Nanobody against a DUF2249 domain-containing protein from Chloroflexota: substitutions at the interface, one at a time

Target, DUF2249 domain-containing protein (possibly one domain of a longer protein): MQSVQEIDLRGVPMPGHLKRAISALNEVAEGSEIILTTDQDVVMKYVPSAAAQLRIRVHMSMPAENLWELTLKPTNKEY
Starting nanobody (VHH), 120 residues: EVQLVESGGGLVQPGGSLRLSCTTSTSISSFIFLGWYRQAPGKQRELVASILSSGTTDYADSMKGRFTISRDNARNTVFLEMNNLTTEDTAVYYCNAFRVSLLDGVRDYWGQGTQVTVSS

Residue numbers run sequentially along each chain as shown, so they are not Kabat or IMGT numbers. Every structure here, and every gain, loss or tie, was computed and not measured.

The modelled site on the target was a helical surface, mostly greasy but dotted with polar groups. The nanobody covered it with all three CDRs and a little framework. From CDR1, Ile32 sat against the target's Ile22 and Tyr46, and Phe33 against Pro15 and Lys19. Framework Leu47 also met Pro15, while framework Tyr37 hydrogen-bonded to Lys19. In CDR2, Leu52 lay on Leu18 and Tyr46, with Ser53 and Ser54 hydrogen-bonding to Tyr46. CDR3 supplied the rest: Phe98 on Lys19 and Ile22, Val100 on Ala50, Gln53 and Leu54, Leu102 on Leu54, and Val106 on Ile22, Ser23 and Asn26. Two polar CDR3 residues, Asn96 and Asp108, both reached Lys19, the first by a hydrogen bond and the second by a salt bridge.

Each variant below is compared with the current lead, which at the outset is the starting design.

1. The first substitution was T56K, in CDR2. Thr56 had no lasting contact with the target. The T56K variant's predicted binding paralleled that of the current lead, so the starting design stayed in place. Lys56 found no partner on the target either, and a side chain that touches nothing before or after would be expected to matter little.

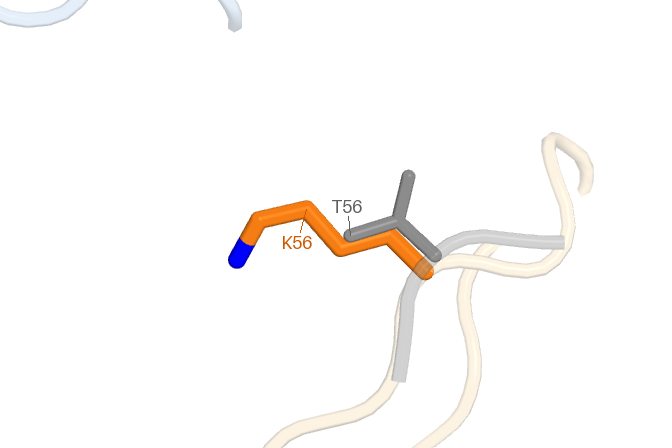
Close-up of T56K, with the old side chain in gray and the new one in orange; no target residue (these would be blue) is close enough to be drawn. In every panel, a dashed line is a polar contact in that particular model; a bond that most other predictions lack is treated as absent in the text.

2. Next came S101Y, in CDR3. Ser101 made only marginal contact with the target's Gln53 and Leu54. With the current lead as the baseline, S101Y was predicted to lower affinity for the target by a large margin, and it was not kept. Tyr101 held no stable contact and the whole pose moved: Ile32 came away from Ile22, Phe33 from Lys19, and Tyr37 lost its hydrogen bond to Lys19. New contacts from Leu52, Val100 and Val106 did not make up for this. The likely reason is size, with a bulky ring replacing a very small side chain.

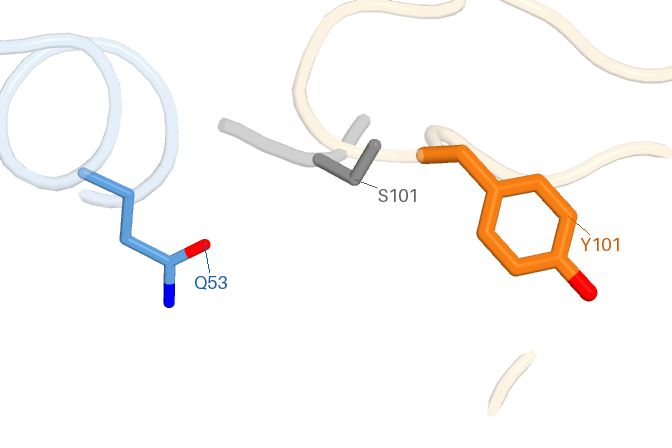
Close-up of S101Y, with the target's Gln53 drawn.

3. D104Y changed another CDR3 residue, Asp104, which had no stable contact with the target. Predicted call for D104Y: it did nothing to binding, and the lead was unchanged. Tyr104 stayed clear of the target too. Val100 picked up a backbone hydrogen bond to Gln53, but with no visible benefit. Position 104 probably lies too far out for its chemistry to count.

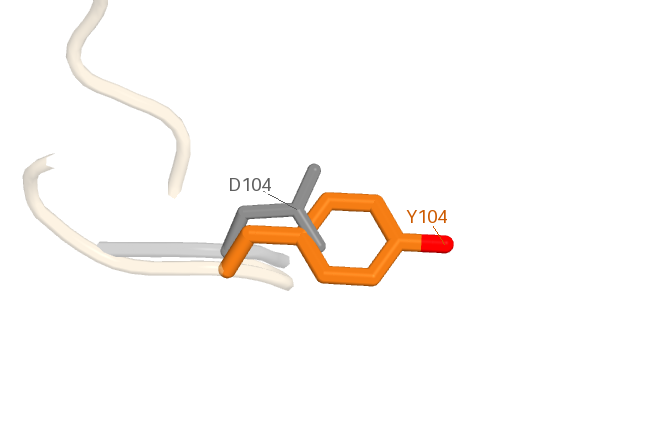
Close-up of D104Y; no target residue is close enough to be drawn.

4. V106H replaced a CDR3 valine that nestled against the target's Ile22, Ser23 and Asn26, and whose backbone hydrogen-bonded to Asn26. Verdict on V106H: a large predicted loss, so the lead stood. The model gave no trustworthy pose for this variant, so its contacts can't be read. A plausible reason is that histidine is more polar than valine and suits a partly greasy spot less well.

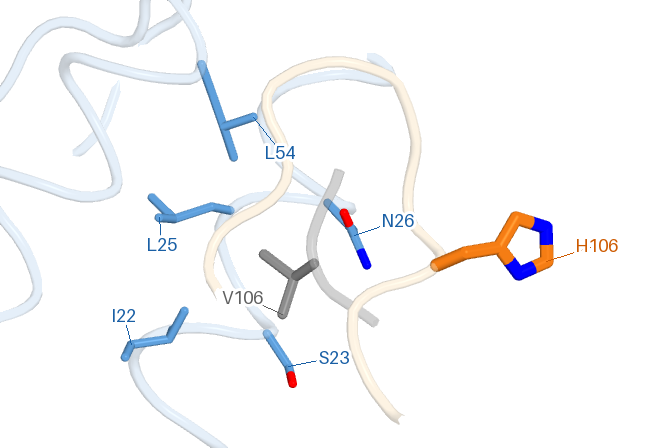
Close-up of V106H, laid onto the earlier design's pose, with the target's Ile22, Ser23, Leu25, Asn26 and Leu54 drawn.

5. S101F returned to CDR3 position 101, where the serine only grazed Gln53 and Leu54. The S101F variant was predicted to bind far more weakly than the current lead and was dropped. As with tyrosine, the pose shifted and the new ring held no stable contact. The same three contacts disappeared: Ile32 to Ile22, Phe33 to Lys19 and Tyr37 to Lys19. Phe98 gained Pro15, Ile32 gained Leu18 and Leu52 gained Val42, to no net advantage. Since phenylalanine lacks tyrosine's hydroxyl, bulk looks like the shared problem.

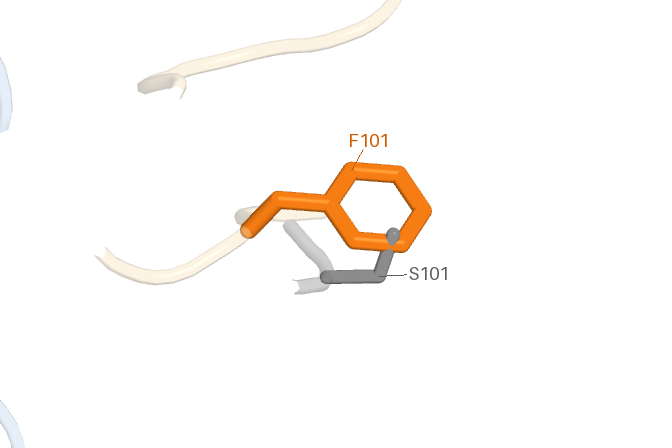
Close-up of S101F, with the old binder laid onto the new pose; no target residue is close enough to be drawn.

6. F98Q altered the CDR3 phenylalanine that lay over the target's Lys19 and Ile22. With the current lead as the baseline, F98Q was predicted to lower affinity, a plain loss, and it was not adopted. Gln98 still touched Lys19 and Ile22 and even added a hydrogen bond to Ser23. Elsewhere, Phe33 lost Pro15 and Val106 lost Ser23, while Ser50 and Asp58 moved up against Pro15, and Asp58 also reached Met14. One inference is that a polar amide covers Ile22 less favorably than an aromatic ring, and that the extra hydrogen bond did not repay the difference.

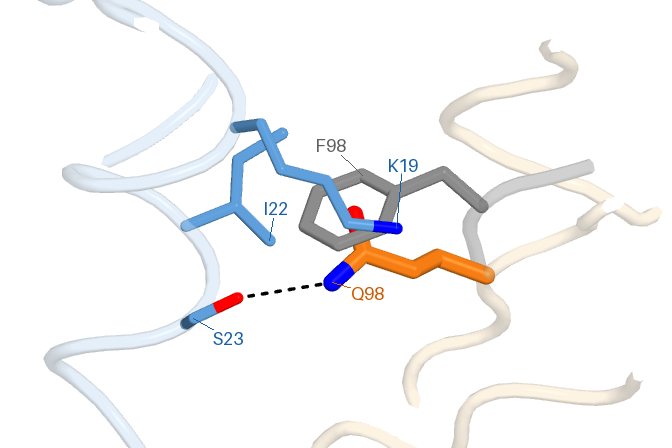
Close-up of F98Q, with the target's Lys19, Ile22 and Ser23 drawn.

7. V106D went back to the CDR3 valine set against Ile22, Ser23 and Asn26. Predicted call for V106D: reduced binding, a plain loss, leaving the starting design as the lead. Asp106 kept none of the valine's contacts. Arg107 formed a hydrogen bond to Asn26, but Ile32 lost Ile22, Tyr37 lost its hydrogen bond to Lys19, and Val100 lost Gln53. A charged side chain is probably a poor neighbor for Ile22, which agrees with the result for the polar histidine.

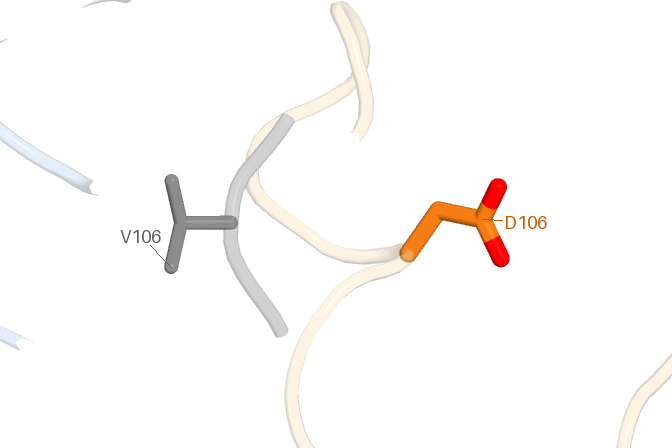
Close-up of V106D, with the old binder laid onto the new pose; no target residue is close enough to be drawn.

8. F31I was a CDR1 substitution at a residue with no stable contact to the target. Verdict on F31I: a predicted gain, clear but not large, and it became the current lead. Ile31 made no lasting contact either, and nothing else at the interface changed noticeably. The contacts therefore don't explain this improvement.

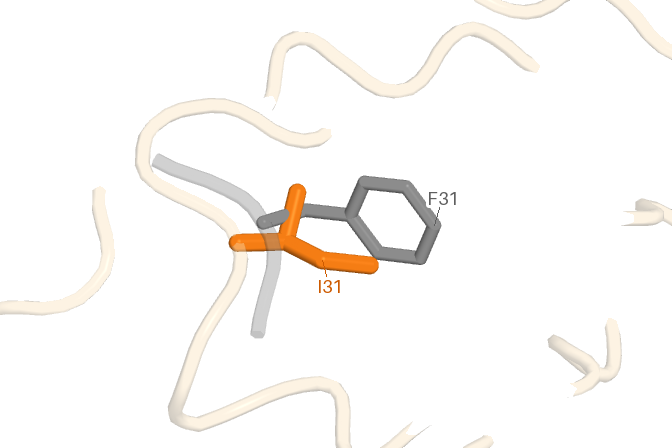
Close-up of F31I; no target residue is close enough to be drawn.

9. S101R was tested on the F31I lead, again at the CDR3 serine lying beside Gln53 and Leu54. The S101R variant was predicted to bind far more weakly than the current lead, so F31I alone was retained. Arg101 held no stable contact, and Val106 lost Ser23. Tyrosine, phenylalanine and arginine differ in polarity and charge, but all are much larger than serine, so a shortage of room fits all three results.

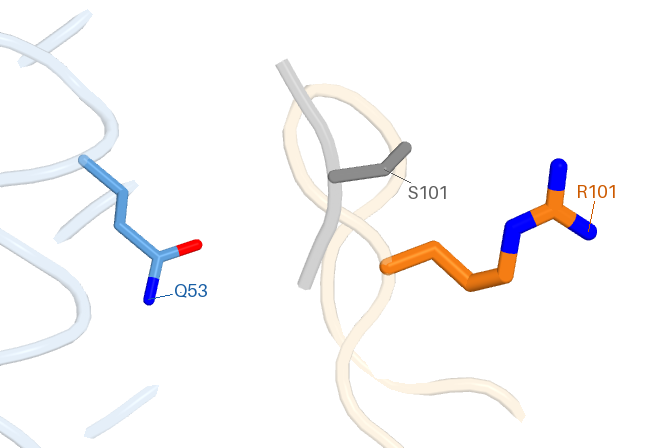
Close-up of S101R, with the target's Gln53 drawn.

10. S54D changed a CDR2 serine that hydrogen-bonded to the target's Tyr46, partly through its backbone. With the current lead as the baseline, S54D was predicted to raise affinity, a plain gain, and the lead became F31I + S54D. The backbone hydrogen bond to Tyr46 survived, and Asp54 added a salt bridge with Lys45. Opposite charges probably account for the benefit.

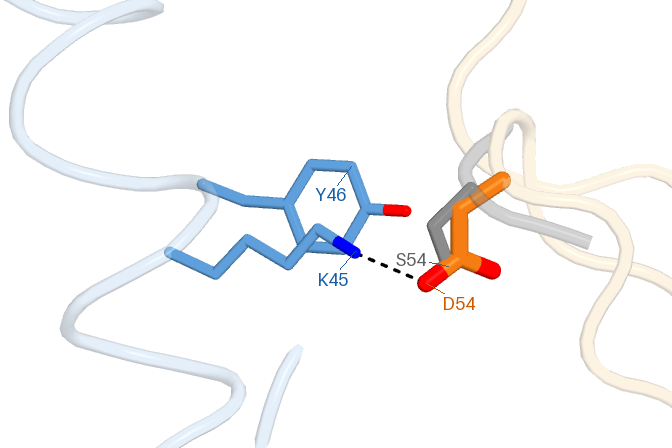
Close-up of S54D, with the target's Lys45 and Tyr46 drawn.

11. D108T removed the CDR3 aspartate that formed a salt bridge with the target's Lys19. Predicted call for D108T: strongly reduced binding, and the lead did not change. Thr108 made no stable contact with the target. Threonine is uncharged, so the lost salt bridge is the likeliest cause.

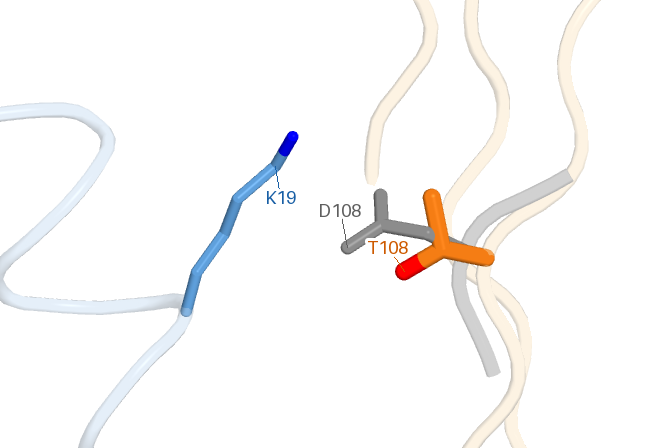
Close-up of D108T, with the target's Lys19 drawn.

12. L52I swapped one greasy CDR2 residue for another of the same size. Leu52 lay against the target's Leu18 and Tyr46. Verdict on L52I: a plain predicted loss, so it was not carried forward. Ile52 kept Tyr46 but let go of Leu18, and although Phe33 moved onto Leu18, that did not restore the balance. Isoleucine branches closer to the backbone, which may be why it covered less of the target here.

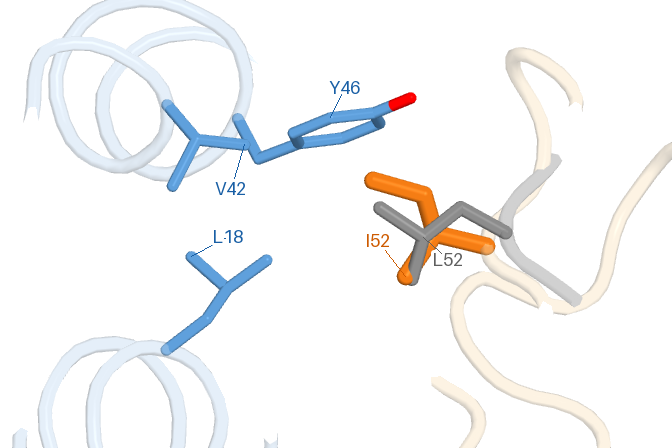
Close-up of L52I, with the target's Leu18, Val42 and Tyr46 drawn.

13. D108R put the opposite charge at the CDR3 position that paired with Lys19. The D108R variant was predicted to bind far more weakly than the current lead, which stayed F31I + S54D. Arg108 sat near Lys19, positive beside positive. Asn96 lost its hydrogen bond to Lys19 and Val106 lost Ser23, while Leu102 gained Arg55. Charge repulsion probably added to the loss of the salt bridge.

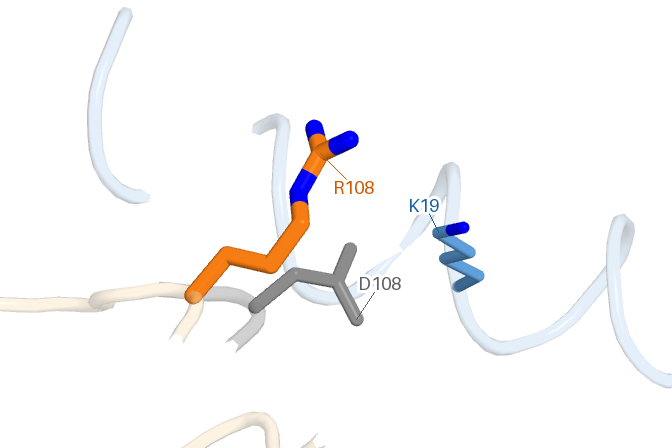
Close-up of D108R, with the target's Lys19 drawn.

14. V100R replaced the CDR3 valine that rested on the target's Ala50, Gln53 and Leu54, and whose backbone hydrogen-bonded to Gln53. With the current lead as the baseline, V100R was predicted to lower affinity by a large margin, and it was rejected. Arg100 touched only Leu54. Leu102 lost Leu54, and Val106 lost Ser23 and Asn26. A long, charged side chain probably fits poorly where a small greasy one had been.

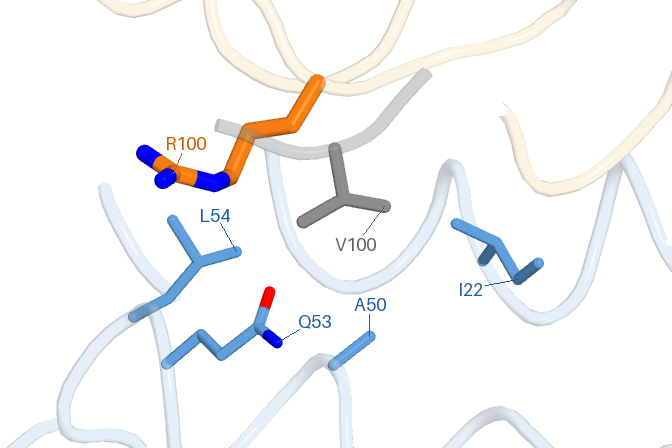
Close-up of V100R, with the target's Ile22, Ala50, Gln53 and Leu54 drawn.

15. D58Y changed a CDR2 aspartate that had no stable contact with the target in the current lead. Predicted call for D58Y: enhanced binding, a plain gain, making the lead F31I + S54D + D58Y. Tyr58 settled against Met14 and Pro15, and Phe33 also reached Leu18. Asp54 touched Lys45 less broadly but kept its salt bridge. An aromatic ring is a natural partner for methionine and proline, which likely explains the improvement.

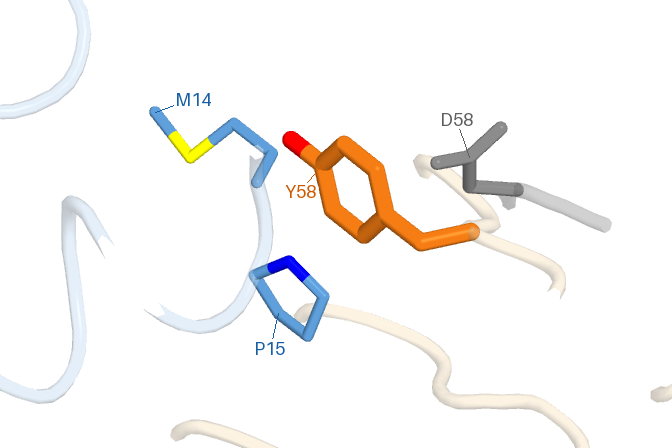
Close-up of D58Y, with the target's Met14 and Pro15 drawn.

16. T57K affected the CDR2 residue next door, Thr57, which had no lasting contact with the target. Verdict on T57K: neutral by prediction, so the lead was kept as it was. Lys57 made no stable contact either, which fits the absence of any effect.

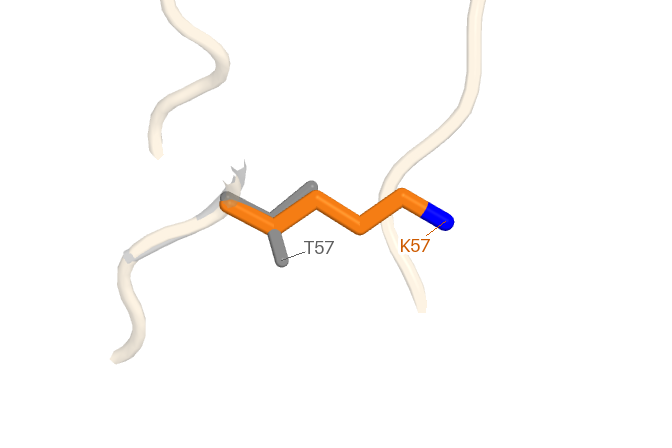
Close-up of T57K; no target residue is close enough to be drawn.

The best design overall was therefore F31I + S54D + D58Y, predicted to bind far better than the starting nanobody, with a confidently modelled interface. Whether it binds in reality is unknown.

Final design: EVQLVESGGGLVQPGGSLRLSCTTSTSISSIIFLGWYRQAPGKQRELVASILSDGTTYYADSMKGRFTISRDNARNTVFLEMNNLTTEDTAVYYCNAFRVSLLDGVRDYWGQGTQVTVSS

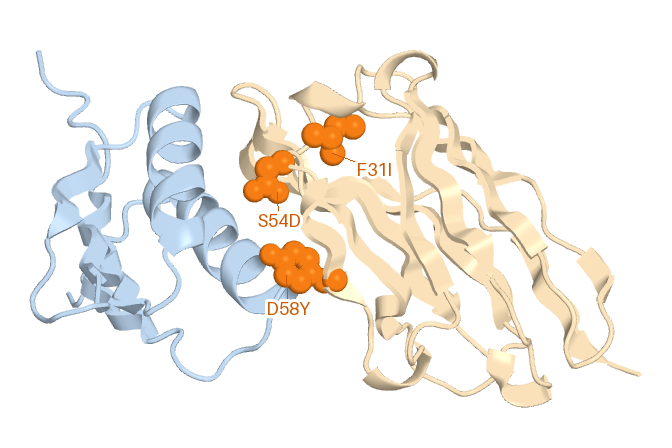
The whole final complex, with the target in pale blue, the binder in pale orange, and the side chains that differ from the start as orange spheres.

What does this target want from a binder? The predictions favor a greasy core with acids at its edges. In CDR3, they favor valine at 106, against Ile22, Ser23 and Asn26, since both histidine and aspartate cost affinity there. They also favor valine over arginine at 100, beside Ala50, Gln53 and Leu54, and phenylalanine over glutamine at 98, over Lys19 and Ile22. In CDR2, leucine at 52 was preferred to isoleucine, so shape counts as well as greasiness.

The target's lysines call for negative charge. Asp108 opposite Lys19 looked essential, as neither threonine nor arginine could stand in for it, and Asp54 opposite Lys45 was a predicted gain. Tyrosine at 58 suited Met14 and Pro15.

What to avoid is bulk at 101, where three large side chains all failed badly, and polar or charged groups facing the greasy patches. Positions 56, 57 and 104 tolerated the one substitution tried at each, so they may be free for other purposes. Isoleucine at 31 helped for reasons the contacts don't show, so it is the least transferable lesson. Ile32, Phe33, Tyr37, Leu47, Ser53 and Leu102 also touched the target in the final model, but none was varied, so their importance is only inferred.